Researcher: A phenylalanine stands out on one helix of our target, a GTP pyrophosphokinase from the Terrabacteria group, where it meets an 80-residue minibinder.

The target sequence is: MIYTTLTKEALKIAYEAHKEQLDKSGLPYIFHPFYLASKMKGEYSICVALLHGVVEDSNYTINDLIGAGFLLEVIEAIRMLIYSKDSLYFDYIKEIKNNMLAAIVKIEDLKHNSDLTRLNQITIRG

The starting binder is: NELTEEEREERRQALLSILKSYIGIIVLVYMPDEDDDDGEEGKEKRATVRRFKKEVVKQGKELLKDQDQSEFFEMLRQVQ

Modeller: That is the target's Phe90. The binder's first helix runs past it and along the target's Ile107, Leu110 and Ser114. Residues numbered above 80 are always the target's, and the rest are the binder's unless I say otherwise. Every structure and every effect on binding here comes from computation, not experiment.

Researcher: The starting design is our baseline. Is the design with Arg11 to Ile and Leu15 to Tyr a poorer binder?

Modeller: Yes, it is predicted to be far poorer. In the baseline's first helix, Leu15 rests on Leu119 and Arg11 grazes Thr123. Tyrosine may be too bulky there, but the edited binder has no reliable pose to show it.

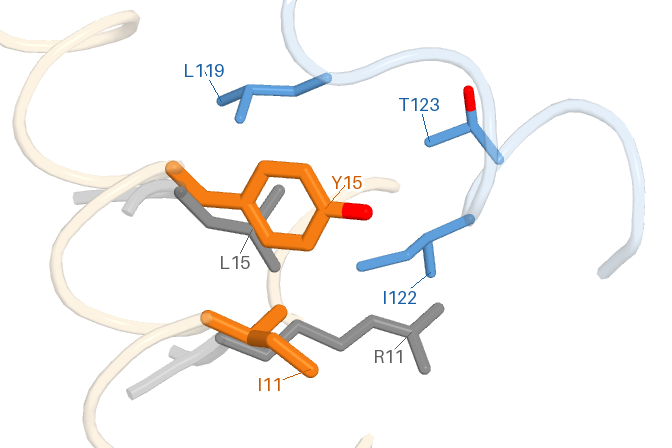
Arg11 to Ile and Leu15 to Tyr, with old side chains gray, new ones orange, and target Leu119, Ile122 and Thr123 blue. Each close-up shows one of several predicted models, with close polar atoms joined by dashes; a bond that most other predictions lack is treated as absent in the text.

Researcher: Would Leu3 to Lys with Pro32 to Lys be a gain or a loss?

Modeller: A large predicted loss. Both loop residues start at the fringe, Leu3 by Gly126 and Pro32 by Lys97. A lysine might repel Lys97, but this design cannot be placed with confidence, so the cause stays open.

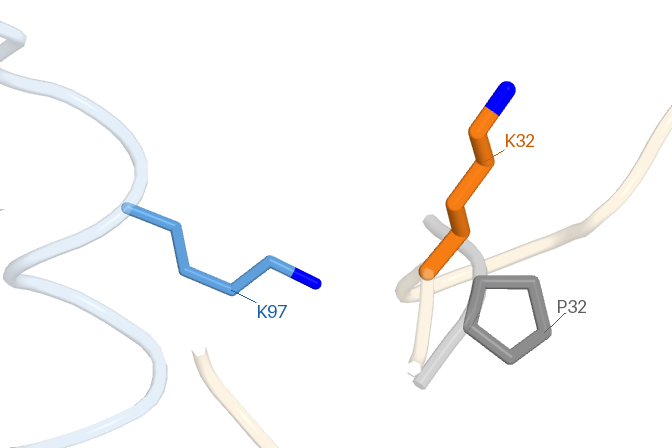
Pro32 to Lys beside target Lys97.

Researcher: After Ile18 to Leu and Met31 to Gly, does it bind more or less avidly?

Modeller: Much less avidly, the prediction suggests. Ile18 lies against Ser114 and Leu119, and Met31 has a backbone hydrogen bond to Lys97. Altered branching or a looser loop could matter, but there is no trustworthy new pose to distinguish them.

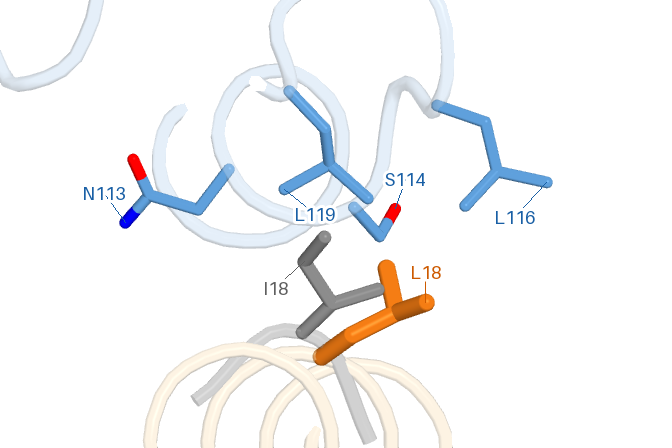
Ile18 to Leu among target Asn113, Ser114, Leu116 and Leu119.

Researcher: What happens to binding with Gly24 to Ala and Ile25 to Tyr?

Modeller: It is predicted to go up, and this becomes the baseline. Gly24 only skims the target, whereas alanine's methyl settles against Tyr89, Ile93 and Leu110. Tyr25 keeps isoleucine's contacts with Leu110 and Lys111 and adds Ile107. Together they probably cover this hydrophobic surface more fully.

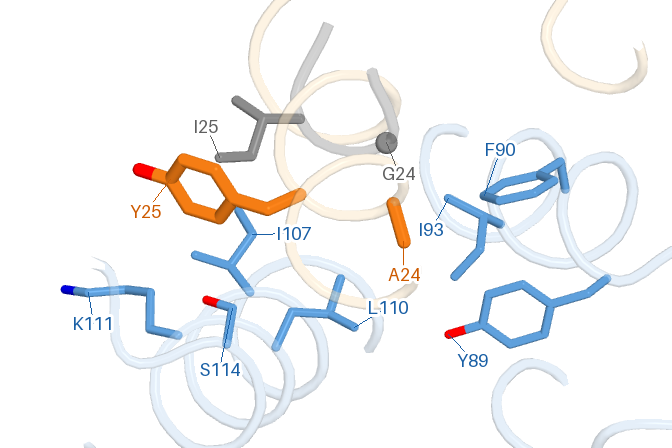
Gly24 to Ala and Ile25 to Tyr against target Tyr89, Ile93, Ile107, Leu110 and Lys111.

Researcher: Does Ile23 to Val with Val79 to Tyr improve binding?

Modeller: No, modelled binding is much worse. Position 23 in the first helix and position 79 in the tail contact Phe90 both before and after. The fit around that ring may suffer, but the contacts alone don't explain the drop.

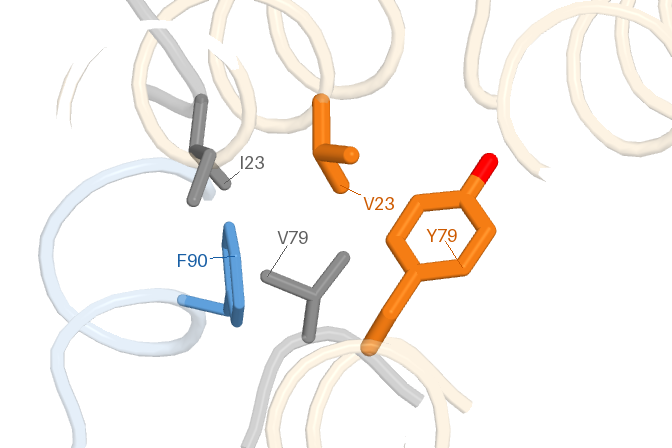
Ile23 to Val and Val79 to Tyr around target Phe90.

Researcher: How does Ser21 to Glu with Gln59 to Phe fare against the baseline?

Modeller: Far worse, by prediction. The small Ser21 fits against Asn113 and Ser114. Glutamate also reaches Leu110, but brings its negative charge near Asp109. That repulsion plausibly outweighs the contact that Phe59, in the second helix, gains with Leu116, though neither edit is tested alone.

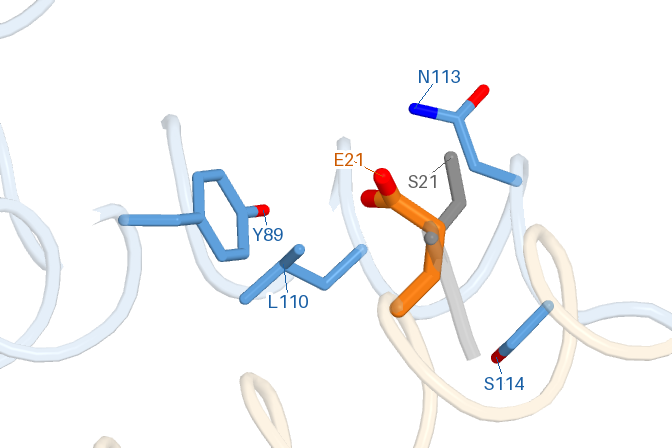
Ser21 to Glu near target Leu110, Asn113 and Ser114.

Researcher: Is the design with Ile18 to Val and Tyr22 to Arg a poorer binder?

Modeller: No, it is predicted to be better, and both edits carry forward. Tyr22 only brushes Ser114, while arginine lies against it and donates a hydrogen bond to its backbone. Val18 keeps Ser114 and Leu119 and trades Arg118 for Leu116. The polar anchor and the more hydrophobic seat could both help.

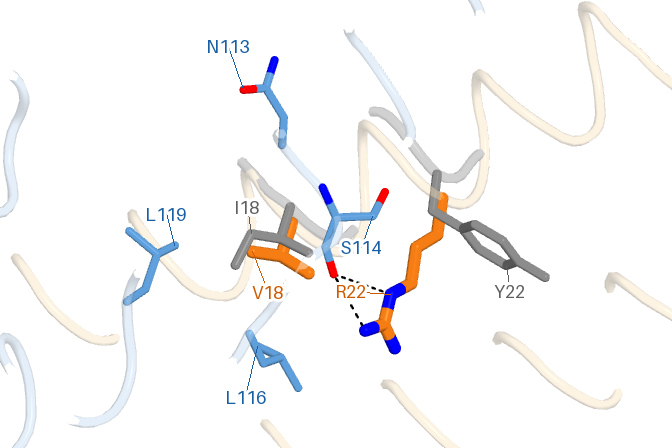
Ile18 to Val and Tyr22 to Arg near target Ser114, Leu116 and Leu119, with the old binder laid onto the new pose.

Researcher: Would Leu15 to Ile with Arg22 to Lys be a gain or a loss?

Modeller: Neither, as computed, so the baseline stays. Lys22 gives up the hydrogen bond to Ser114 and leans on Leu116, while Ile15 gains contact with Leu119. The new packing may offset the lost bond.

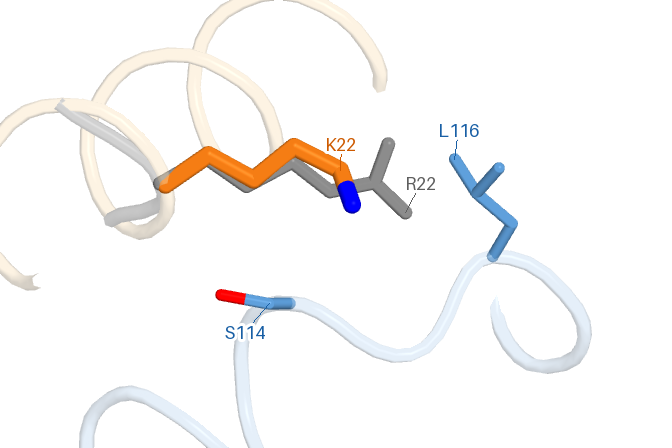
Arg22 to Lys beside target Ser114 and Leu116.

Researcher: After Met31 to Gly and Val57 to Glu, does it bind more or less avidly?

Modeller: More avidly, in the prediction, making this the baseline. Gly31 keeps the loop's backbone hydrogen bond to Lys97, and position 57 in the second helix has no lasting target contact either way. Elsewhere, Leu28 gains a backbone hydrogen bond to Lys97 and Arg11 bonds to the backbone of Arg125, although Glu34 approaches the like-charged Glu95. The binder may settle differently, but glycine also appears in an earlier losing pair, so it cannot simply take the credit.

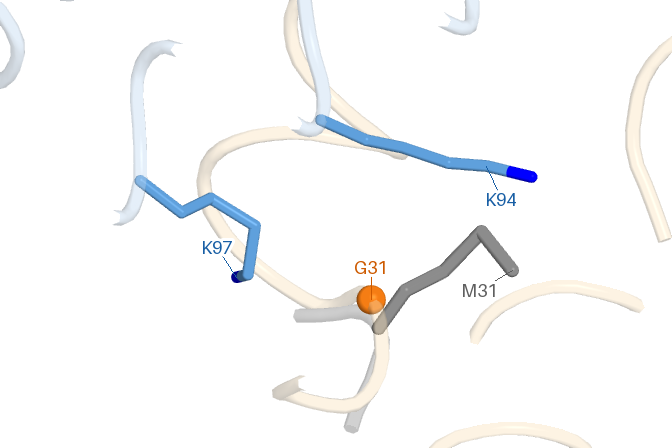
Met31 to Gly near target Lys94 and Lys97.

Researcher: What happens with Ala24 to Val and Val27 to Ile?

Modeller: Predicted binding falls sharply. Val24 loses alanine's contact with Phe90, and position 27 leaves Ile93 and Lys94 for Phe90, which Met75 no longer meets. The larger side chains probably crowd this close-fitting face of the helix.

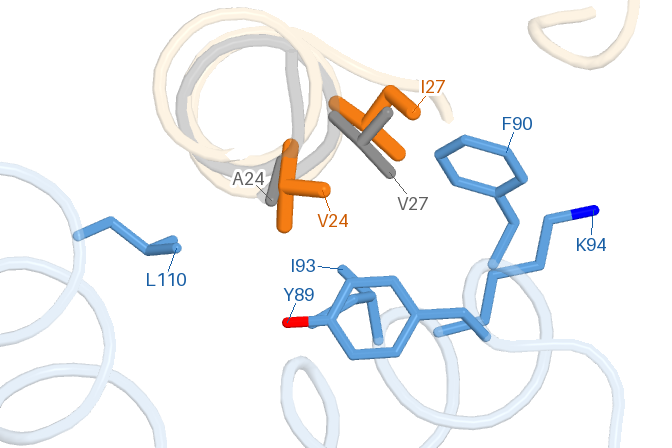
Ala24 to Val and Val27 to Ile against target Phe90, Ile93, Lys94 and Leu110.

Researcher: Does Glu7 to Arg with Glu34 to Ile improve binding?

Modeller: No, it is predicted to be roughly neutral, and the edits are dropped. Position 7 loses only a faint touch on Ile122. Ile34 removes the loop's like charge near Glu95, but Arg11 lets go of Thr123 and Arg125, perhaps cancelling any benefit.

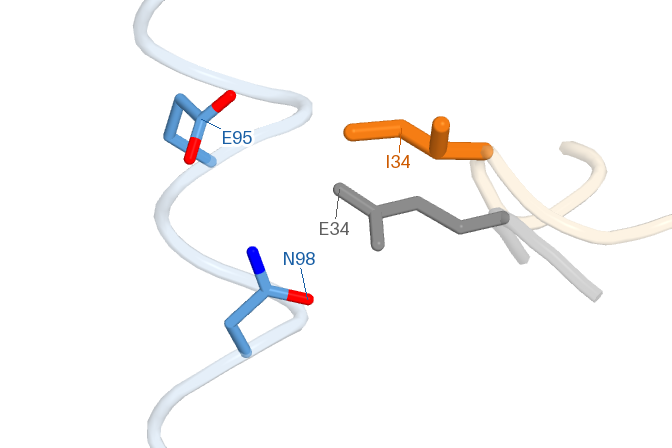
Glu34 to Ile near target Glu95 and Asn98.

Researcher: How does Leu3 to Glu with Ala24 to Gly fare?

Modeller: About equally in the model, so the baseline holds. Glu3 has no stable contact and Gly24 only skims alanine's patch, but Lys20 reaches Phe90, Leu28 reaches Ile93, and Ser17 hydrogen-bonds to the target's Lys24. The methyl seems dispensable here, hinting that Tyr25 matters more in their earlier joint gain.

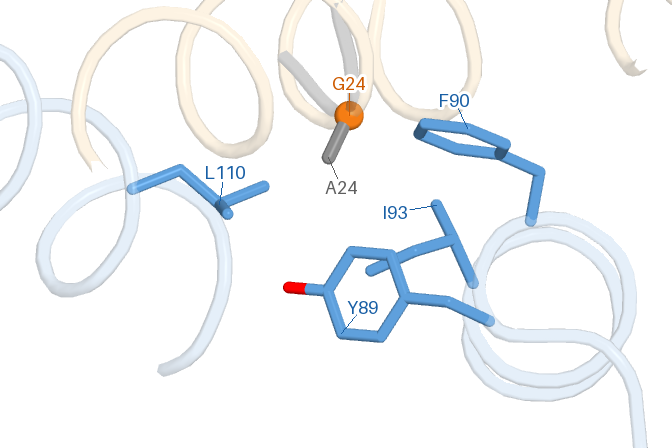
Ala24 to Gly facing target Tyr89, Phe90, Ile93 and Leu110.

Researcher: Is the design with Lys20 to Trp and Met75 to Trp a poorer binder?

Modeller: Yes, far poorer by prediction. Trp20 meets Tyr89 just as lysine does, while Trp75 in the third helix loses most of methionine's contact with Phe90. A flexible chain may follow that ring better than a rigid indole, though either edit could be responsible.

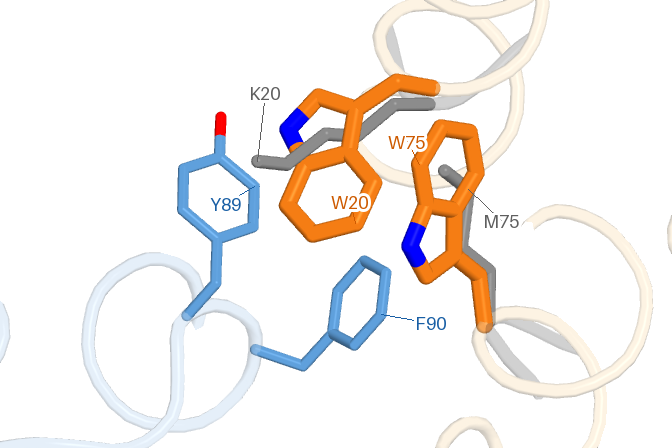
Lys20 to Trp and Met75 to Trp beside target Tyr89 and Phe90.

Researcher: Would Glu7 to Asp with Leu28 to Tyr be a gain or a loss?

Modeller: A large computed loss. Leu28 nestles among Ile96, Lys97, Lys106 and Ile107. Tyrosine adds Ile93, Leu110 and Ala103, even hydrogen-bonding to that alanine's backbone, but Val27 loses Ile93 and Arg11 loses Thr123 and Arg125. Position 7 is peripheral, so I suspect the ring displaces the helix despite its extra contacts.

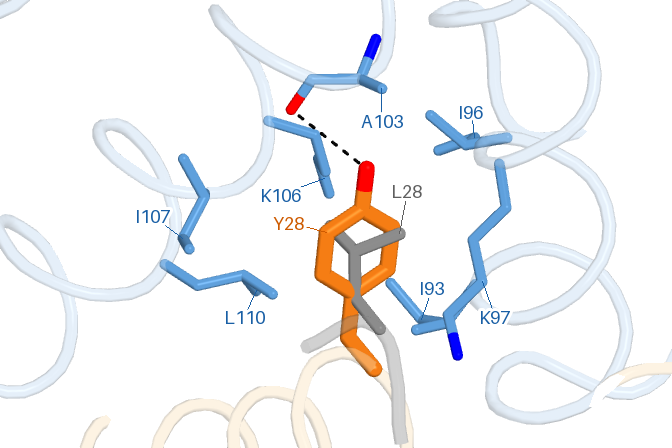
Leu28 to Tyr among target Ile93, Ile96, Lys97, Ala103 and Ile107.

Researcher: After Leu3 to Pro and Ala24 to Arg, does it bind more or less avidly?

Modeller: Far less avidly, as modelled, and no dependable pose emerges. Leu3 is marginal, but Ala24 points straight at Tyr89, Phe90, Ile93 and Leu110. A long, charged side chain probably finds neither room nor solvation there.

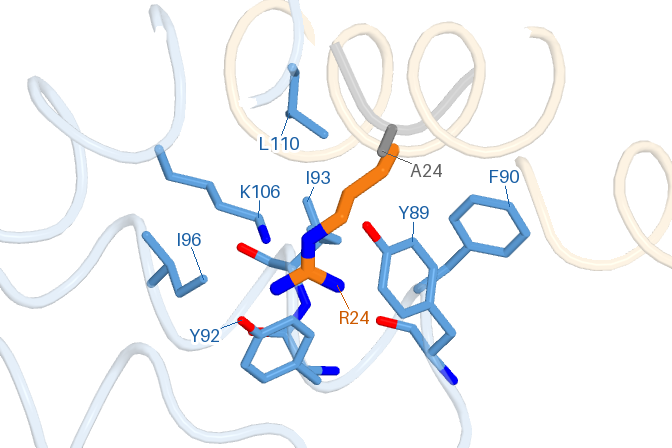
Ala24 to Arg among target Tyr89, Phe90, Ile93 and Leu110, with the variant laid onto the earlier design's pose.

Researcher: What happens with Arg22 to Tyr and Asp33 to Asn?

Modeller: Binding is expected to go down. Tyr22 still touches Ser114 but lacks arginine's hydrogen bond, and the neutral Asn33 gives up the loop's salt bridge with Lys97. Either loss could account for it.

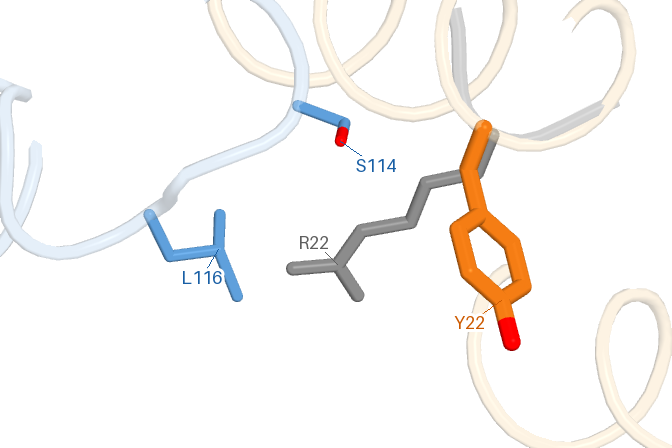
Arg22 to Tyr beside target Ser114 and Leu116.

Researcher: Does Arg22 to Val with Glu34 to Val improve binding?

Modeller: No, it makes predicted binding much worse. Val22 still meets Ser114, with a backbone hydrogen bond, and Val34 sheds the repulsion with Glu95. However, Ala14 parts from Leu119, Leu63 from Leu116, and Arg11 from Arg125, suggesting that this end of the interface loosens.

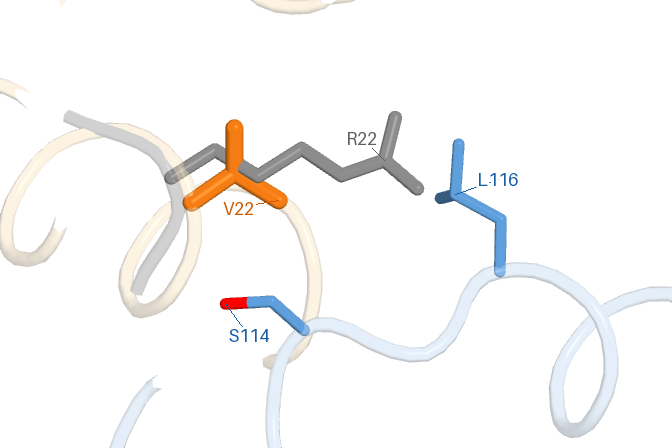
Arg22 to Val beside target Ser114 and Leu116.

Researcher: How does Arg22 to His with Leu28 to Phe fare?

Modeller: Far worse, in the prediction. His22 hardly reaches Ser114 and loses the hydrogen bond. Phe28 spreads onto Ile93, Ala103 and Leu110 while Val27 loses Ile93, as with tyrosine. That again suggests a ring is too bulky, though histidine may share the blame.

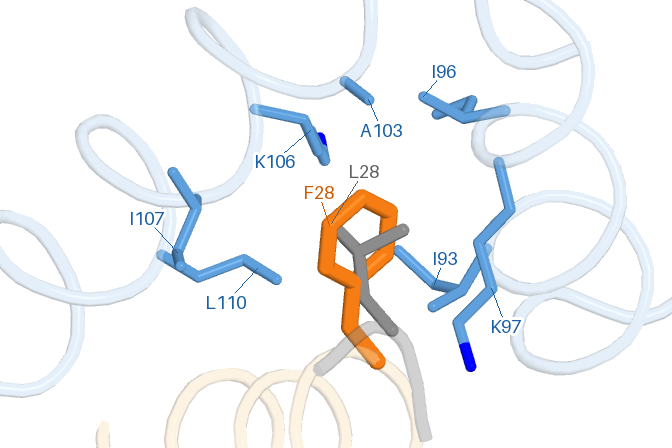
Leu28 to Phe among target Ile93, Ile96, Ala103, Ile107 and Leu110.

Researcher: Is the design with Val18 to Ile and Leu28 to Gln a poorer binder?

Modeller: Yes, it is predicted to be poorer. Ile18 keeps valine's partners. Gln28 retains Ile107 and the backbone bond to Lys97, but loses Ile96 and Lys106. A polar amide probably suits this greasy pocket less well than leucine.

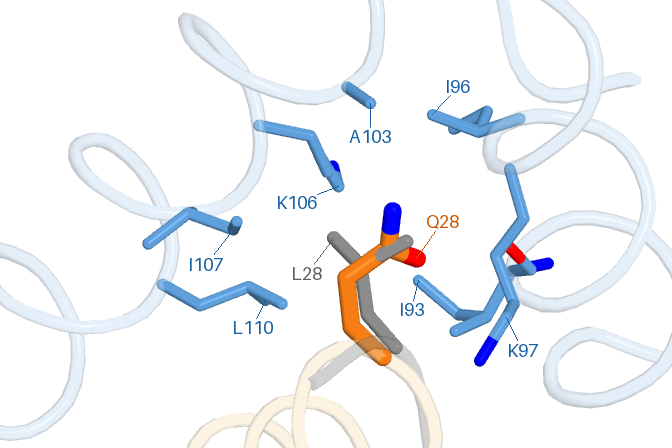
Leu28 to Gln among target Ile96, Lys97, Lys106 and Ile107.

Researcher: Which design is best overall?

Modeller: The one carrying Ile18 to Val, Tyr22 to Arg, Gly24 to Ala, Ile25 to Tyr, Met31 to Gly and Val57 to Glu. It is predicted to bind far better than the start, with a confidently modelled interface.

Its sequence is: NELTEEEREERRQALLSVLKSRIAYIVLVYGPDEDDDDGEEGKEKRATVRRFKKEVEKQGKELLKDQDQSEFFEMLRQVQ

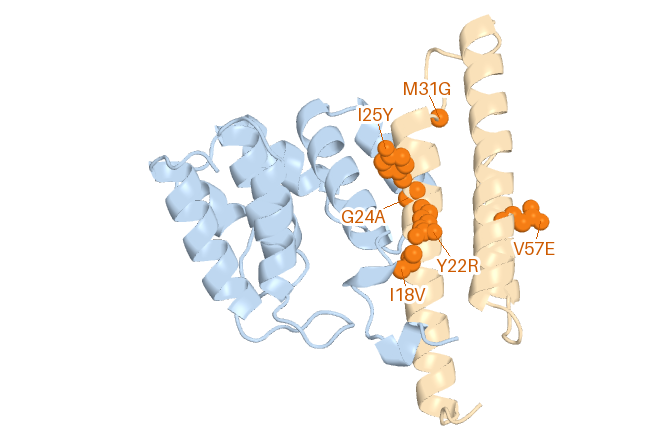
The final complex, with the target pale blue, the binder pale orange, and side chains that differ from the start as orange spheres.

Researcher: What does this target want from a binder?

Modeller: The edits come in pairs, so preferences at single positions are inferences. The predictions favor a first helix with closely fitted side chains: a small residue at 24 facing Ile93 and Leu110, tyrosine at 25 reaching Ile107, valine at 27, and leucine at 28 in the pocket by Ile96. Toward Ser114 and Leu116, they favor valine at 18 with arginine at 22 bonding to the target's backbone, although lysine is tolerated alongside Ile15. Ile23, Met75, Gln78 and Val79 surround Phe90, while backbone bonds at 28 and 31 and the Asp33 salt bridge hold Lys97.

The predictions disfavor designs with anything larger than alanine at 24, a ring or polar amide at 28, a negative charge at 21 near Asp109, or bulkier aromatics around Tyr89 and Phe90. Side chains that fit the available space tend to fare better than those that merely touch more of the target.